Side-chain replacements in a minibinder against a response regulatory domain

The target was a response regulatory domain-containing protein from the Bacteroidota/Chlorobiota group, possibly a single domain of the full protein.

Target sequence: MSKKIKTILLVDDNDTDNFINSRIIELTEFAEEIVIKNSGKKALEFLQERLDTNANLPSLILLDINMPIVDGFVFLYEFENFPEELKQKSKIAILSSSDNESDIERIVNNEYVIKFITKPLTEESLLEVGDLLQ

The starting binder, 67 residues in three helices: QSSRLLFYLFLLNKEKFKEFVKEVYEKIEEKLEEYKDDDKKYKKVKDSEKYFKKFVKEYEEEKEKLQ

Predicted starting complex, target first:
């Protein structure tokens, strides 16, 4: 149904969750390359480096809102400053251990966030996100 | 609506599911020991364990429904 994407970026300071999620992505063969950054700042630096070197941009960014929340919101805020072509190619899905309505409202008002996913990452949630990508 | 399709794929590959569960619990044990003196990180591992146990339980419940 959806084809394998080239690169997925995981942004999460929880290395246990990064392990679980990367294994699910591998077992489902969702992506060729899995990049893990353990902070919003490191994720922004990665995106800038890929942009600067004309390298493959991630088609999907999985952003954990449960790391220091300021870091996740700073990532979203700074993402807005990237060139439009990057922002159209790199879609954001939010991972959370909570379905708290207040957090969801603030997140889904971001134009570039296409999906909210309650942990754990599942094949169903990956397929749904894959369908939302071009 | 399609949640049974996801567990169906794991049912076709139940050895892979069992190995996945084993790997996750081994990682959890490793991290609990690594972070035993860091309450914040230790709690994060316990939170990850909690939702993973819920995932495994939901898988087993869906497996029983296919009986």
């Amino acid at each position: 149904m959806s084809k394998k994407i080239k690169t997925i970026l995981l942004v999460d300071d929880n290395d246990t969750d990064n392990f679980i999620n990367s294994r699910i992505i591998e077992l489902t063969e969702f992506a060729e390359e899995i990049v893990i950054k353990n902070s919003g700042k490191k994720a922004l630096e990665f995106l800038q480096e890929r942009l600067d070197t004309n390298a493959n941009l991630p088609s999907l960014i999985l952003l954990d809102i449960n790391m220091p929340i300021v870091d996740g919101f700073v990532f979203l805020y700074e993402f807005e400053n990237f060139p439009e072509e990057l922002k159209q190619k790199s879609k954001i899905a939010i991972l959370s251990s909570s379905d708290n309505e207040s957090d969801i409202e603030r997140i889904v008002n971001n134009e570039y966030v296409i999906k909210f996913i309650t942990k754990p990452l599942t094949e169903e949630s990956l397929l749904e996100v894959g369908d939302l990508l071009q | 609506q399609s949640s049974r399709l996801l567990f169906y794929l794991f049912l076709l590959n139940k050895e892979k599911f069992k190995e996945f569960v084993k790997e996750v619990y081994e990682k959890i044990e490793e991290k609990l020991e690594e972070y035993k003196d860091d309450d914040k990180k230790y709690k994060k591992v316990k939170d990850s364990e909690k939702y993973f146990k819920k995932f495994v339980k939901e898988y087993e419940e869906e497996k029983e429904k296919l009986q």

The site on the target ran from an acidic, polar patch (Asp13 through Asp17) along a helix bearing Phe19, Ile20, Arg23, Ile24 and Leu27. It also took in the loop around Asn66 and the stretch from Lys119 to Leu127. All structures and binding outcomes were computed predictions, not measurements. Each variant carried one replacement in the parent, meaning the best design at that point.

The first replacement, K44E, reversed the charge of a lysine on binder helix 3 that formed a salt bridge with target Asp13. Versus the parent, K44E was predicted to bind worse. Glu44 only grazed target Asn14, and binder Tyr51 left target Asp17 and Pro120 for Ser97. A carboxylate was probably repelled by the acidic patch.

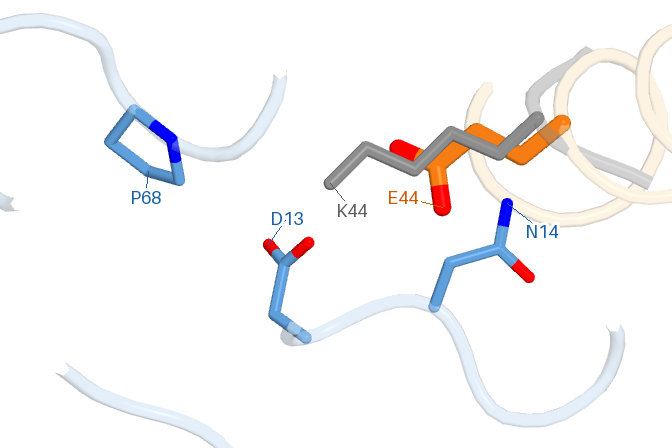
K44E beside target Asp13, Asn14 and Pro68, with the old side chain in gray, the new one in orange and target residues in blue. In every panel, a dashed line is a polar contact in that particular model; the text goes by what most predictions agree on, which may be fewer bonds.

On binder helix 2, E23K replaced a glutamate that lay against target Phe19 and paired with target Arg23. Due to E23K, the modelled interaction was severely undermined. The binder could no longer be placed reliably on the target. A likely cause was the exchange of a salt bridge for two facing positive charges.

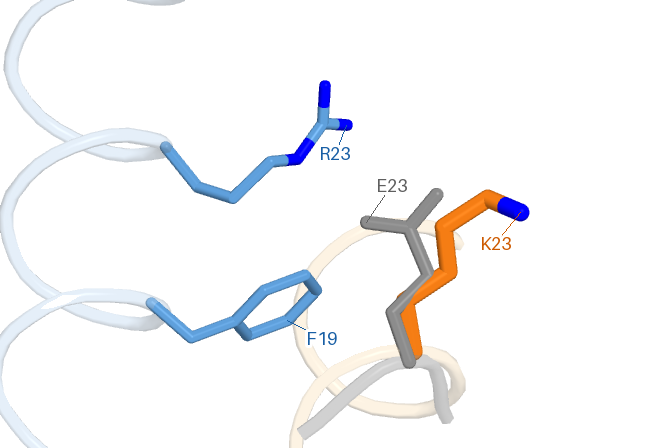
E23K with target Phe19 and Arg23.

Y35D changed a helix 2 tyrosine that hydrogen-bonded to target Asp15. Carrying Y35D, the binder was greatly impaired in predicted binding relative to the parent. No dependable binding arrangement emerged. Aspartate presumably fell short of the tyrosine's reach while adding negative charge near an acidic partner.

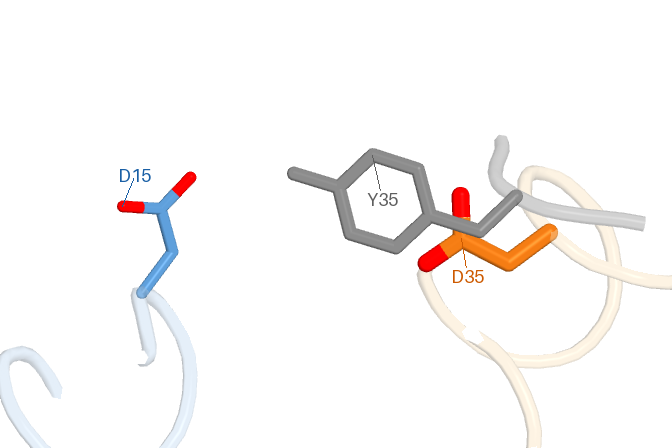
Y35D with target Asp15.

E23W put a large aromatic residue in place of binder Glu23, the partner of target Phe19 and Arg23. Computationally, this variant bound very unfavorably compared with the parent, and its position on the target was uncertain. Tryptophan can stack with both phenylalanine and arginine, but here that apparently could not substitute for the charge pair.

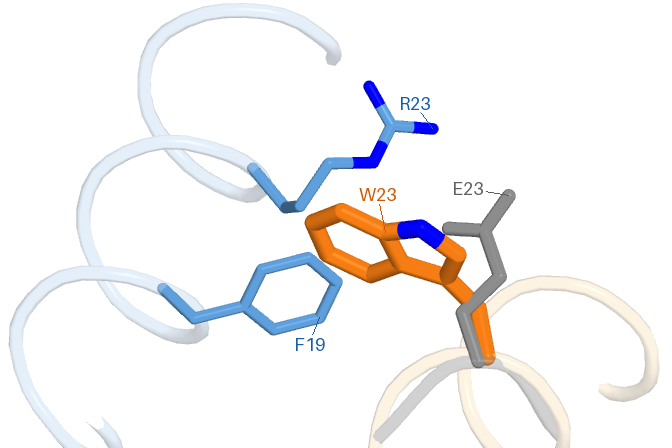
E23W, laid onto the parent's pose, with target Phe19 and Arg23.

S2Y enlarged a serine at the start of binder helix 1 that only brushed target Glu124. Set against the parent, the variant was expected to bind more weakly. Tyr2 rested on target Glu124, Leu127 and Glu128, while binder Tyr51 lost its hydrogen bond and packing with target Asp17. The added contacts brought no net benefit, for reasons the structure left unclear.

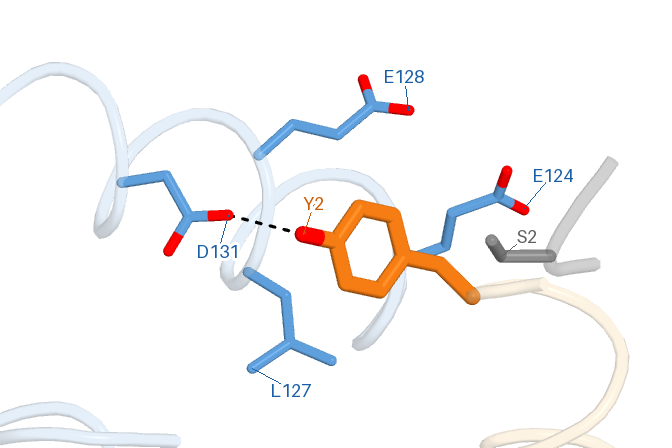
S2Y with target Glu124, Leu127, Glu128 and Asp131.

E23R exchanged binder Glu23, with its contacts to target Phe19 and Arg23, for arginine. What E23R did was sharply reduce predicted binding. Again the model found no convincing placement. Repulsion from Arg23 may have contributed, but since neutral tryptophan had also fared badly, loss of the carboxylate was the simplest shared explanation.

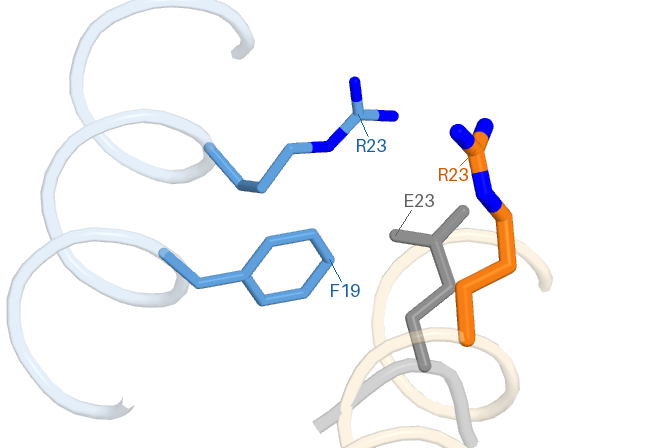
E23R with target Phe19 and Arg23.

S48Y replaced a helix 3 serine that hydrogen-bonded to target Asn14 and Asp17 and sat against Thr16. Versus the parent, S48Y was predicted to bind far worse. The complex was too uncertain for contacts to be read. Serine can make hydrogen bonds where two backbones approach closely, and there was probably no room for a ring.

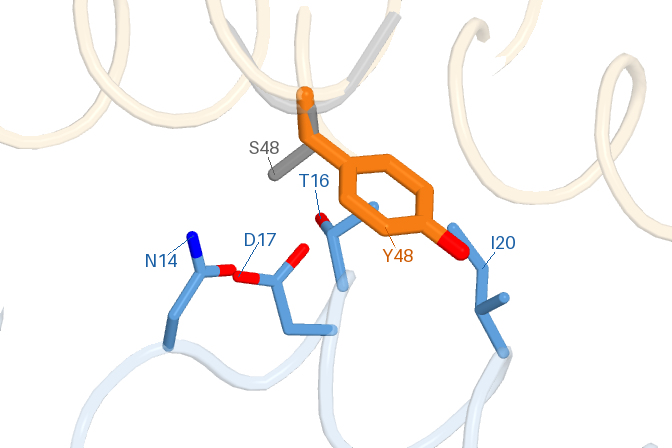
S48Y, laid onto the parent's pose, with target Asn14, Thr16, Asp17 and Ile20.

K40Y changed a helix 3 lysine that had no lasting contact with the target. Due to K40Y, the computed interaction was reinforced, and this variant became the parent. Tyr40 lightly touched target Asp13, Asn66 and Pro68, and binder Lys44 gained packing against target Asn14. The ring may have helped seat this end of the helix against the target's loops, although its own contacts were light.

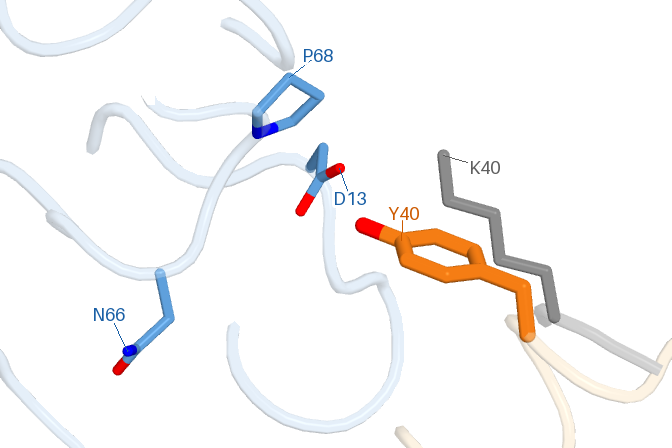
K40Y with target Asp13, Asn66 and Pro68.

V24A trimmed a helix 2 valine that, in the new parent, lay against target Phe19 and Ile20. Carrying V24A, the binder was essentially unchanged in predicted binding, and valine was kept. Ala24 still reached Ile20, while binder Phe20 and Val45 picked up target Ile20 and Thr16, respectively. Binder Tyr51 lost target Asp17 and Pro120. The new packing seemed to compensate for the smaller side chain.

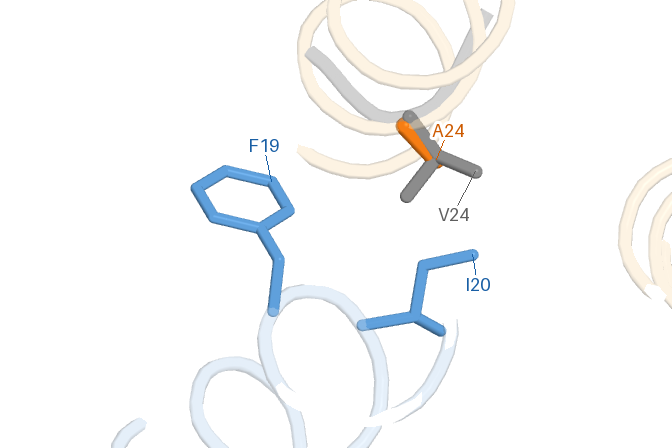
V24A with target Phe19 and Ile20.

K44F replaced binder Lys44, which now both paired with target Asp13 and leaned on Asn14. Computationally, the binder carrying K44F bound very unfavorably compared with the parent. It had no well-defined position on the target. A rigid nonpolar ring probably suited this polar patch poorly, as it offered Asp13 neither a charge nor a hydrogen bond.

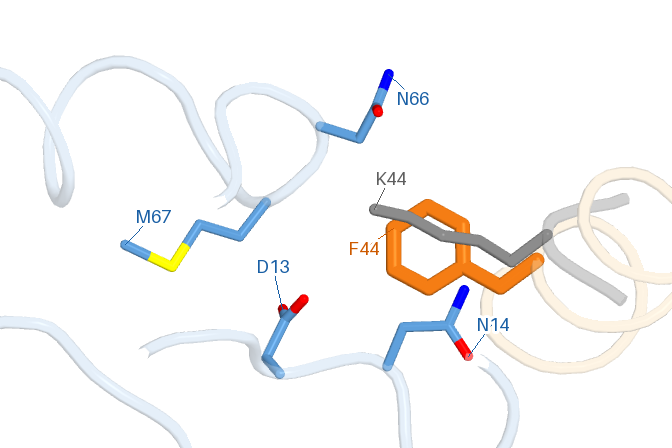
K44F with target Asp13, Asn14, Asn66 and Met67.

Y35I put a branched aliphatic residue in place of binder Tyr35, the hydrogen-bond partner of target Asp15. Set against the parent, the variant was expected to bind much more weakly. Ile35 made no consistent target contact, and binder Tyr51 came away from target Asp17. Together with Y35D, this suggested that the position needed tyrosine's length and hydroxyl, whatever the charge of the alternative.

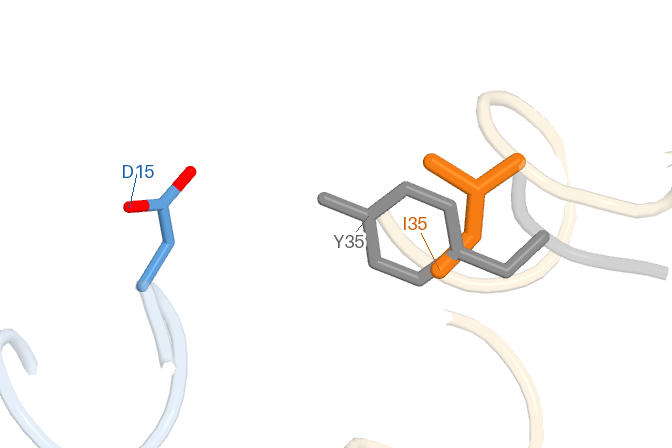
Y35I with target Asp15.

S2P altered binder Ser2, which had no regular target partner in this parent. The effect of S2P was to reduce modelled binding. Pro2 skimmed target Thr122 and binder Leu5 met target Glu123, while binder Tyr51 lost target Asp17. That loss had also accompanied the harmless V24A, so the contacts did not clearly explain the result. Serine may simply have suited the start of the helix better than proline or tyrosine.

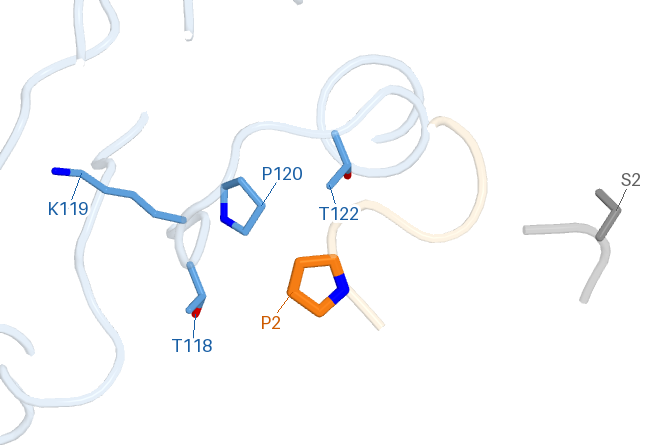
S2P, with the parent laid onto the new pose, beside target Thr118, Lys119, Pro120 and Thr122.

R4E reversed the charge of a helix 1 arginine that had no persistent hold on the target. Versus the parent, R4E was predicted to bind about equally well, and it was not carried forward. Glu4 found no stable partner either, which probably explained why the charge mattered so little.

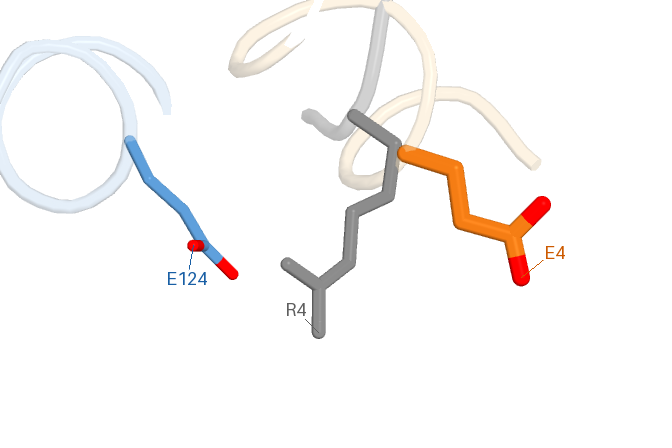
R4E with target Glu124.

Y59R replaced a tyrosine late in helix 3 that did not consistently engage the target. Due to Y59R, the predicted interaction was strengthened, and the variant, carrying K40Y as well, became the parent. Arg59 formed a salt bridge with target Glu123 and the binder shifted, bringing its Phe7 onto target Thr28 and its Phe55 onto target Ile24. The charge pair and the new packing likely both helped. Binder Tyr51 lost its contacts with target Asp17, which therefore appeared dispensable.

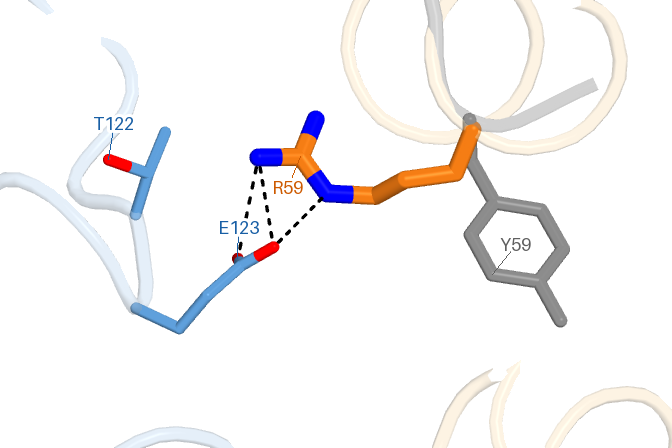
Y59R with target Thr122 and Glu123.

K31H changed a helix 2 lysine that lay against target Asp15 and formed a salt bridge with it. Carrying K31H, the binder was about unchanged in computed binding, so the parent stood. His31 touched Asp15 and Thr16 of the target and hydrogen-bonded to the latter, while binder Tyr35 lost its packing against Asp15. The new contacts plausibly offset the missing salt bridge.

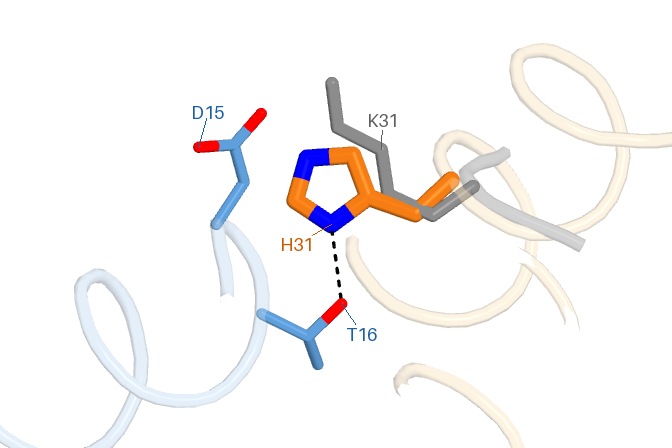
K31H with target Asp15 and Thr16.

L12Y replaced a helix 1 leucine with no sustained target contact. Computationally, the binder carrying L12Y bound comparably to the parent, and leucine stayed. Tyr12 also remained out of contact, the likely reason for the neutral result. Binder Tyr51 and Arg59 gained packing with target Ser97 and Thr122, respectively, without evident benefit.

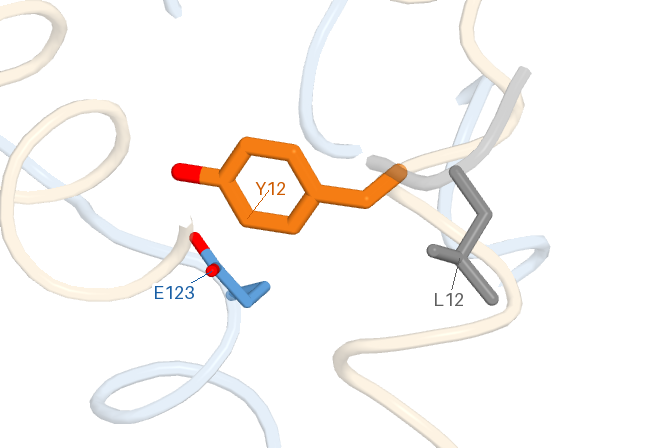
L12Y with target Glu123.

K44Q neutralized binder Lys44, which in this parent paired with target Asp13, met Asn14 through packing and a backbone hydrogen bond, and hydrogen-bonded to the backbone of Asn66. Variant and parent were predicted to bind about the same, and lysine was retained. Gln44 hydrogen-bonded to Asp13 and still lay against Asn14. Binder Lys41 gained a hydrogen bond to the Asp13 backbone, while binder Phe7 left target Thr28. Read alongside K44E and K44F, this suggested that donating a hydrogen bond mattered more here than carrying a positive charge.

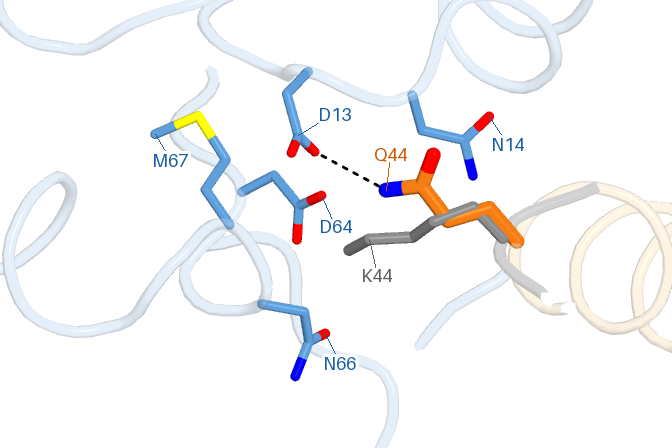
K44Q with target Asp13, Asn14, Asp64, Asn66 and Met67.

The best design overall carried K40Y and Y59R. It had a confidently modelled interface and was predicted to bind far better than the starting binder.

Final sequence: QSSRLLFYLFLLNKEKFKEFVKEVYEKIEEKLEEYKDDDYKYKKVKDSEKYFKKFVKEREEEKEKLQ

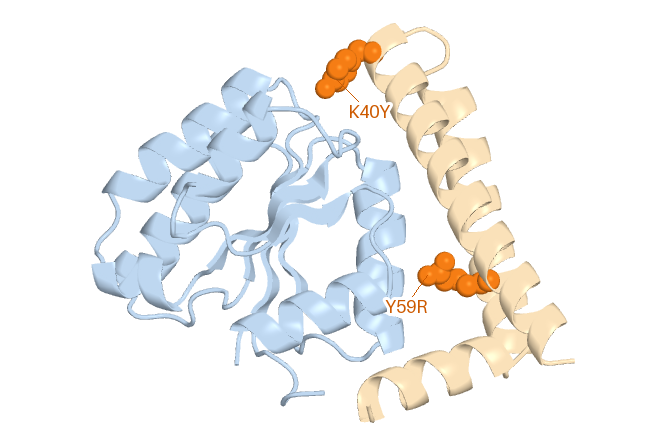
The whole final complex, with the target in pale blue, the binder in pale orange and the side chains that differ from the start as orange spheres.

Taken together, the predictions favored a binder that met the target's acidic patch with hydrogen-bond donors. These were tyrosine at binder position 35 and lysine or histidine at 31 near target Asp15, lysine or glutamine at 44 facing Asp13, and a small serine at 48 beside Asn14 and Asp17. Binder Tyr40 extended this network and hydrogen-bonded to target Asp13 in the final model. Elsewhere the predictions favored complementary charges, with binder Glu23 opposite target Arg23 and binder Arg59 opposite target Glu123.

Between these polar anchors, binder Phe10, Phe20, Val24, Phe52 and Phe55 covered target Ile20, Ile24 and Leu27, and binder Tyr51 lay on target Lys119 and Pro120. Of these binder residues only Val24 was varied, and it tolerated alanine. The predictions disfavored acidic or purely nonpolar side chains at binder positions 35 and 44, a bulky ring at 48, basic or aromatic replacements for Glu23, and tyrosine or proline in place of Ser2. Both predicted gains came from leaving the polar anchors in place and giving a target partner to a helix 3 position that had lacked one.